User: The target is PhnG, a protein of the bacterial phosphonate C-P lyase system.

Target sequence: MSNEHPVPSEQTAEQQSRRRWMSVLSKADFPDLDALWGNLPSKPAWTVVRPPEIGMVMVRGRAGGSGGRFNLGEMTVTRCAVQLDDGALGFGYVMGRNKPHAELAAVVDAMMQTPSRRDTLERVLIAPLSLRHDARTDQRGRKAASTKVEFFTVVRGS

Starting binder: SIKRILKILVESLGFALEELADAKETLEKLYEYAKDEENKKFIIEVAKKEKEKRLKAIEEIKEKLGEKTAKQFENSEAGIAIALYNELIEKLEQ

Computed backbone of the complex, before any changes:
Amino acid sequence: MSNEHPVPSEQTAEQQSRRRWMSVLSKADFPDLDALWGNLPSKPAWTVVRPPEIGMVMVRGRAGGSGGRFNLGEMTVTRCAVQLDDGALGFGYVMGRNKPHAELAAVVDAMMQTPSRRDTLERVLIAPLSLRHDARTDQRGRKAASTKVEFFTVVRGS
Amino acid sequence: SIKRILKILVESLGFALEELADAKETLEKLYEYAKDEENKKFIIEVAKKEKEKRLKAIEEIKEKLGEKTAKQFENSEAGIAIALYNELIEKLEQ
């Protein structure tokens, strides 16, 4: 959607894939992410480039499931940037104030940008987190069918 | 308070989340609030501070991790945020 800022470029398939895994990591339940992370057989070292920072954003909500977006609530987000020992730079942007969540999301983002790691991480980590998020969304939908809130995704251009 | 709301709206432009994807709506709200001269001054002040934070971060990364890494950081969320803050400041200072 519309980041109206001057970049009219269409997103590449690579940009769309990254937008997806960043959205999954942002919305993940941290205990789930931490457990799946712990099961990985090999983990890189990393350096924190930008320490976790907590901020507030205005979020849009949707009433009645219509697809239209309304302003507003305030939502706490935490962001972080890391560099892996192979030089890959990763960014974490997560819901809430959980600084370890933001750091781990950044590490996973950096790892996902390495082609040799991507398919394994998708299968072992990203897809399971996405399914668990969908399950939570379905449960909430049954309780409050007329109202839902969507989080935005990182979008470049268009 | 109104200043708290304005600060959150300005900060929202700089976060790489769904709110950044809806930067047009956030800018439109800030323009509406900026019809009041006190609000306008505050919005510009906060936007300049947020822009400076990104510029400083890019320089710190350049010093610590080199030009290539700093360029990657600049070409991502930092650069988008700086461009949005420039747009806001330029519009309001007309």
């Amino acid at each position: 959607m519309s980041n109206e800022h001057p970049v009219p470029s269409e997103q590449t398939a690579e940009q769309q894939s990254r937008r997806r895994w960043m959205s999954v990591l942002s919305k993940a339940d941290f205990p789930d992410l931490d457990a799946l992370w712990g099961n990985l057989p090999s983990k890189p070292a990393w350096t924190v480039v930008r320490p976790p920072e907590i901020g507030m954003v205005m979020v849009r909500g949707r009433a009645g499931g219509s697809g239209g977006r309304f302003n507003l609530g305030e939502m706490t987000v935490t962001r972080c940037a890391v560099q892996l020992d192979d030089g890959a730079l990763g960014f974490g942007y997560v819901m809430g104030r959980n600084k370890p969540h933001a750091e781990l999301a950044a590490v996973v983002d950096a790892m996902m940008q390495t082609p040799s790691r991507r398919d394994t991480l998708e299968r072992v980590l990203i897809a399971p987190l996405s399914l668990r998020h969908d399950a939570r969304t379905d449960q909430r939908g049954r309780k409050a069918a007329s109202t839902k809130v969507e989080f935005f995704t990182v979008v470049r251009g268009s | 308070s109104i200043k708290r709301i304005l600060k959150i709206l300005v900060e929202s432009l700089g976060f790489a989340l769904e709110e950044l994807a809806d930067a047009k709506e956030t800018l439109e709200k800030l323009y509406e609030y900026a019809k009041d001269e006190e609000n306008k001054k505050f919005i510009i002040e906060v936007a300049k501070k947020e822009k400076e934070k990104r510029l400083k971060a890019i320089e710190e990364i350049k010093e610590k991790l080199g030009e290539k890494t700093a360029k990657q950081f600049e070409n991502s969320e930092a650069g988008i945020a700086i461009a949005l803050y420039n747009e806001l400041i330029e519009k309001l200072e007309q």

Reply: All structures and binding effects discussed here come from computation, not measurement.

User: For the first trial, how does the binder substitution D22W affect binding strength?

Reply: Predicted binding strength decreases. D22, in a binder loop, forms salt bridges with target R60 and R69. Tryptophan removes that charge and adds bulk, but the variant cannot be placed reliably, so the cause is uncertain. The starting binder remains the reference, the design to beat.

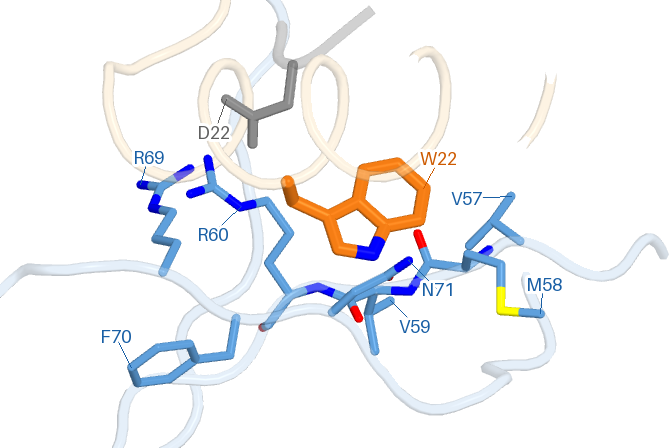
D22W overlaid on the earlier pose near target R60 and R69, with the old side chain gray, the new one orange and target residues blue. Dashes in these pictures mark polar contacts in a single prediction; a bond that most other predictions lack is treated as absent in the text.

User: Is the E25D variant a poorer binder than the reference?

Reply: Yes, it is predicted to be poorer, and is dropped. E25, in binder helix 2, pairs with target R60. Aspartate keeps the charge on a shorter arm, but without a dependable pose, the fate of that salt bridge is unknown.

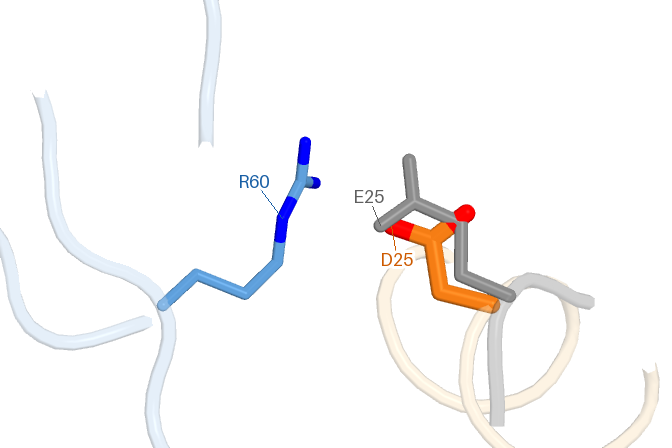
E25D overlaid on the earlier pose beside target R60.

User: Will F15W let the binder engage the target more strongly?

Reply: Yes, more strongly in the model. F15, in binder helix 1, rests against target G55, V57, V77 and R79. Tryptophan keeps these and adds target I54 and Y93 as the binder shifts, suggesting that the larger ring covers these strands more fully. This variant becomes the reference.

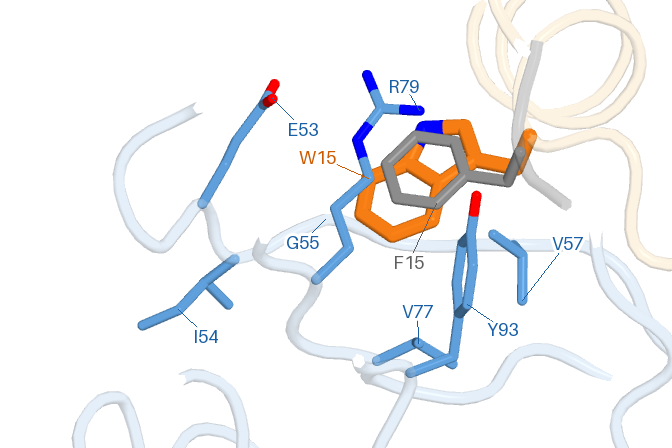
F15W among target I54, V57, V77, R79 and Y93.

User: Would you expect R54E to destabilise the complex?

Reply: No, the complex is predicted to be greatly stabilised. R54, in binder helix 3, puts a positive charge near target R79, whereas glutamate forms salt bridges with target R50 and R79. The pose moves, and binder E77 loses its own bridges to those arginines. Relief of repulsion probably contributes to the gain. R54E is carried forward.

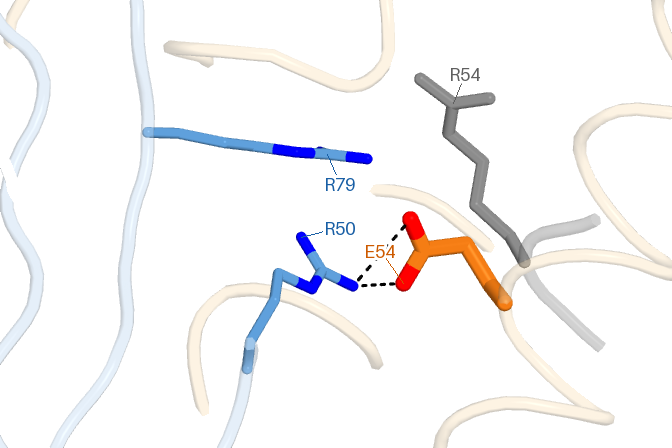
R54E beside target R50 and R79.

User: Gain, loss or no change from E18Q, D22L and E25D together?

Reply: Essentially no predicted change, so the reference stays. In a shifted pose, binder loop residue Q18 meets target F151 and F152, L22 lies against target R60, and D25 retains the R60 salt bridge. Binder E19 and L20 lose contacts, perhaps offsetting the additions. Aspartate at 25 can therefore reach its partner here, though no substitution's effect is isolated.

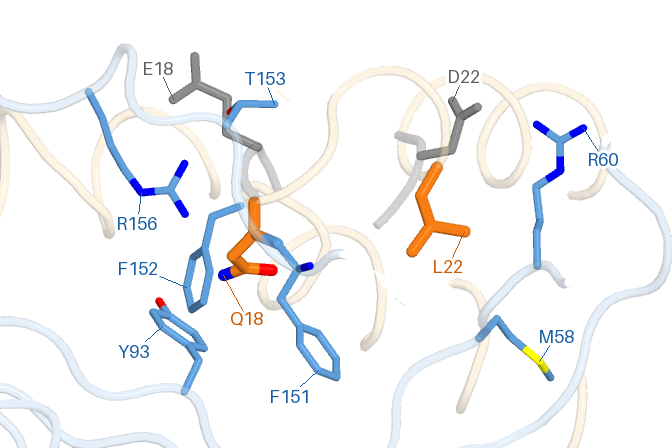
E18Q and D22L near target R60, F151 and F152, with the old binder overlaid on the new pose.

User: What does I8L do to binding strength?

Reply: Computed binding strength is about the same. Either side chain sits in binder helix 1 against target M56, V57, M58 and E74, so this patch appears to accept both hydrophobic shapes. The reference keeps I8.

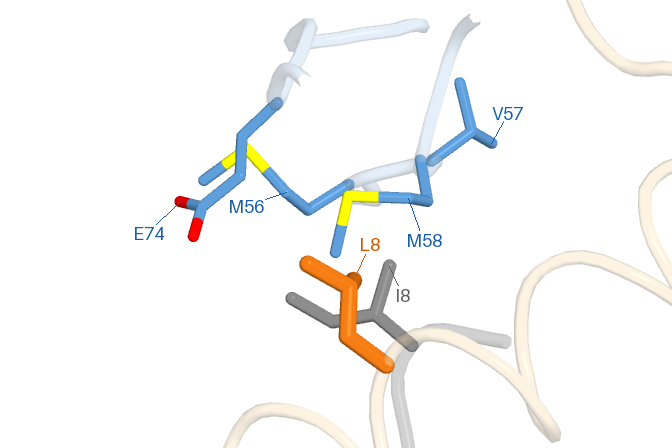
I8L against target M56, V57, M58 and E74.

User: Does E54D make a poorer binder than the reference?

Reply: Yes, a poorer one by prediction. Aspartate holds the salt bridge to target R50 but loses the one to R79, while binder E77 regains both. The shorter side chain may position its polar end less well between the arginines. E54 stays.

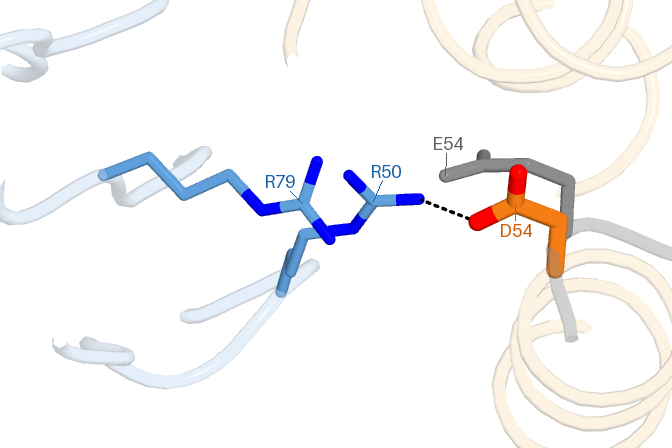
E54D beside target R50 and R79.

User: Will W15Q make the binder hold the target more strongly?

Reply: No, far less strongly, according to the prediction. The binder's tryptophan spans target E53, I54, G55, V57, V77 and R79. With glutamine the pose changes and only V57 remains, probably because a smaller, polar side chain cannot replace the broad ring. W15 is retained.

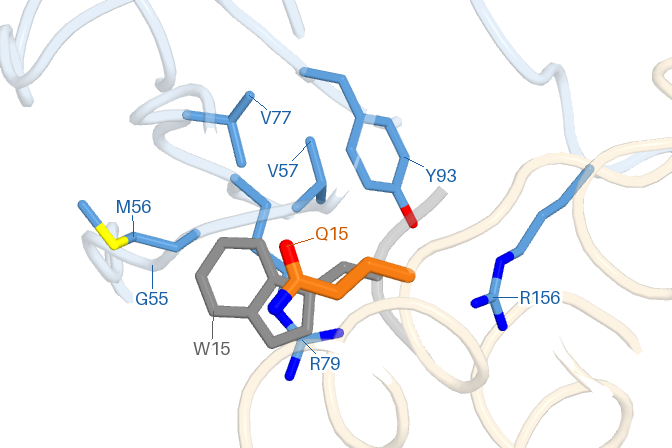
W15Q near target G55, V57, V77 and R79.

User: Would you expect S12L, W15Q and E18Q together to destabilise the complex?

Reply: Yes, severe destabilisation is predicted, and none is kept. In the reference, S12 of binder helix 1 touches target V57 and hydrogen-bonds to the M58 backbone, while binder E18 makes little contact. The variant has no trustworthy placement. Losing W15 could be enough, given the previous trial, so the other substitutions cannot be judged.

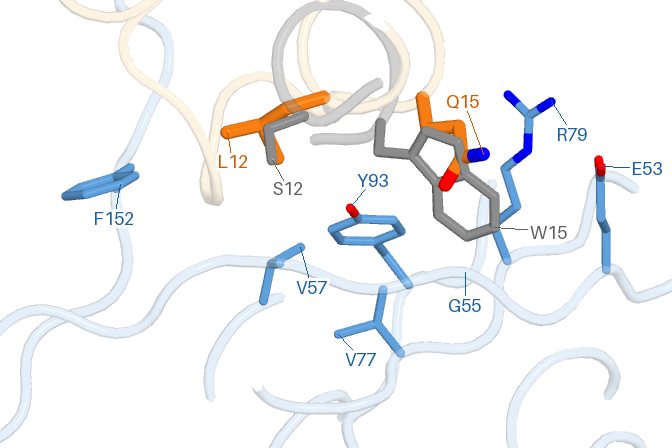
W15Q and S12L near target V57, V77, R79 and Y93.

User: Gain, loss or no change from F73Y?

Reply: A predicted loss. F73, in binder helix 4, nestles against target V49, R50 and F91. Tyrosine adds a hydrogen bond to R50 but leaves V49, suggesting that the hydroxyl does not repay the lost nonpolar packing. The reference is unchanged.

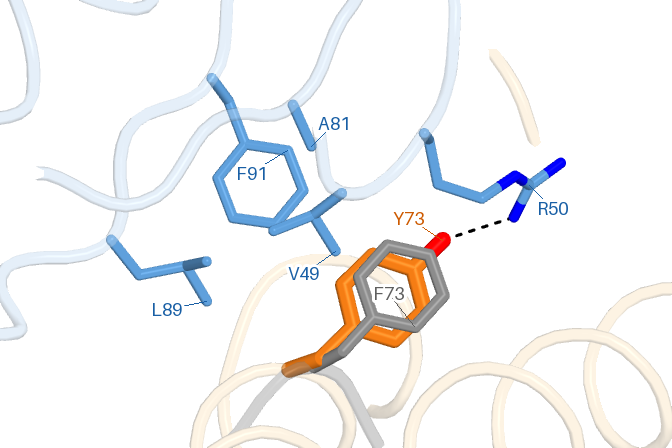
F73Y among target V49, R50 and F91.

User: What is the impact of L20I on binding strength?

Reply: Modelled binding strength is essentially unaffected. Binder loop residue L20 contacts target Y93, F152 and V155. Isoleucine keeps the first two in a shifted pose, so the V155 contact seems dispensable. The substitution is not adopted.

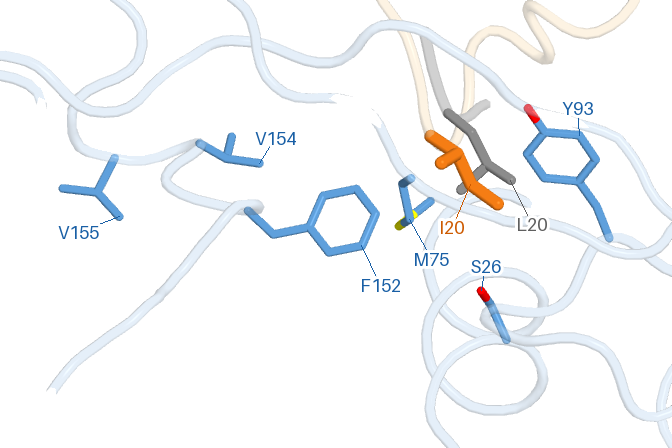
L20I near target Y93, F152 and V155.

User: Is the variant with R4K, E11Y and L65Y a poorer binder than the reference?

Reply: Yes, it is computed to be poorer and is set aside. In binder helix 1, K4 preserves the salt bridge to target E74, and position 11 still only grazes target M56. In helix 3, Y65 keeps target T47 and V49 and adds a hydrogen bond to the V48 backbone. However, the pose shifts, separating binder L20 from target F152 and binder F73 from target V49. Those losses may matter, but no single substitution can be blamed.

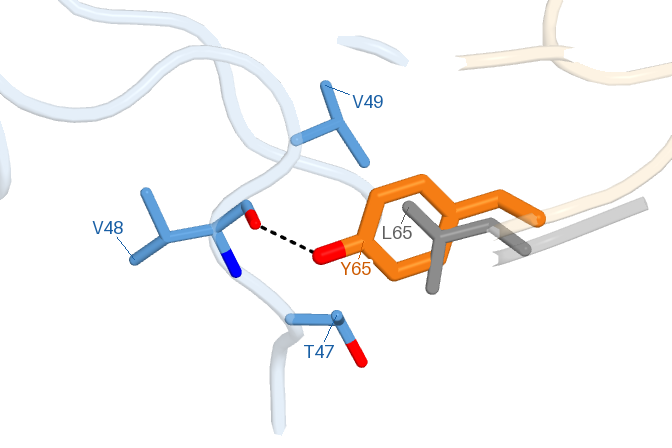
L65Y beside target T47, V48 and V49.

User: Will F73L let the binder engage more strongly?

Reply: No, less strongly in the model. Leucine keeps target F91 but loses V49 and R50 as the binder moves. Together with F73Y, this suggests a preference for an aromatic ring without a polar tip. F73 stays.

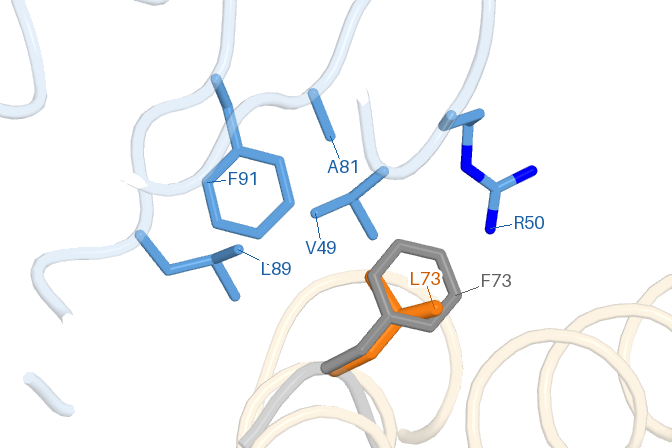
F73L among target V49, R50 and F91.

User: Would you expect E18S, L20F and A21V together to destabilise the complex?

Reply: No, the complex is expected to be stabilised. This binder loop settles differently: S18 meets target Y93, V21 reaches target V57, and F20 trades target Y93, F152 and V155 for S26, M75, V77 and M95. Positions 18 and 21 hardly touch the target beforehand. Fuller hydrophobic packing plausibly helps, but the credit belongs to the set, and all three enter the reference.

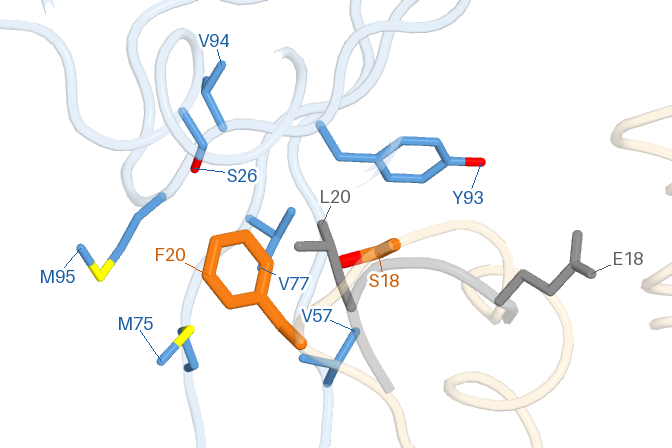
L20F and E18S near target S26, M75, V77, Y93 and M95.

User: Gain, loss or no change from E54Q?

Reply: No appreciable change is predicted. Glutamine replaces the salt bridges to target R50 and R79 with a hydrogen bond to R50. At least in this background, negative charge seems optional, and adequate length without positive charge may matter more. The reference keeps E54.

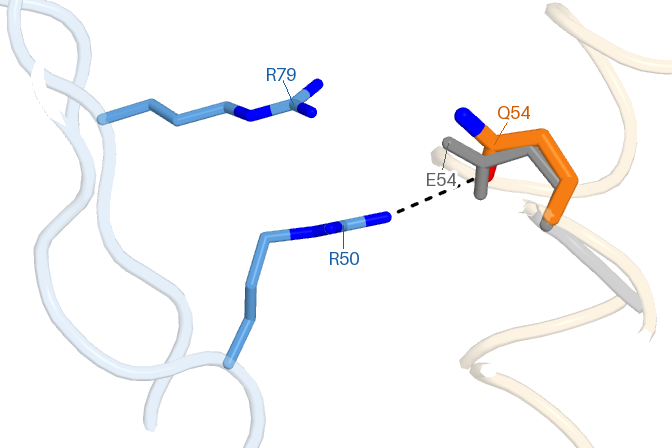
E54Q beside target R50 and R79.

User: Which design comes out best overall?

Reply: The one carrying F15W, E18S, L20F, A21V and R54E. It is predicted to bind far better than the start, with a confidently modelled interface.

Its sequence: SIKRILKILVESLGWALSEFVDAKETLEKLYEYAKDEENKKFIIEVAKKEKEKELKAIEEIKEKLGEKTAKQFENSEAGIAIALYNELIEKLEQ

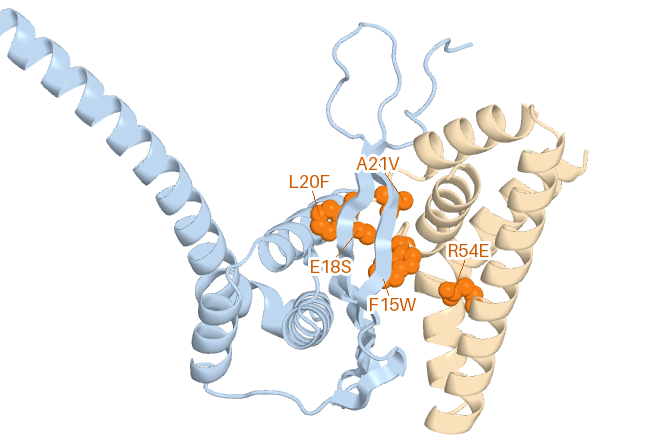
The final complex, with the target pale blue, the binder pale orange and side chains that differ from the start as orange spheres.

User: What does this target want from a binder?

Reply: The predictions favor broad hydrophobic coverage of its strands: tryptophan at binder position 15 over target V57, V77, R79 and Y93, phenylalanine at 73 against target V49, R50 and F91, and isoleucine or leucine at 8. The binder loop benefits from S18, F20 and V21 as a group. Near the target's arginines, they favor glutamate or glutamine at binder position 54, facing R50 and R79, and glutamate at 25, facing R60.

On the binder, they argue against arginine or aspartate at 54, glutamine at 15, and tyrosine or leucine at 73. D22W and E25D alone also fare worse, though the structural reasons remain uncertain.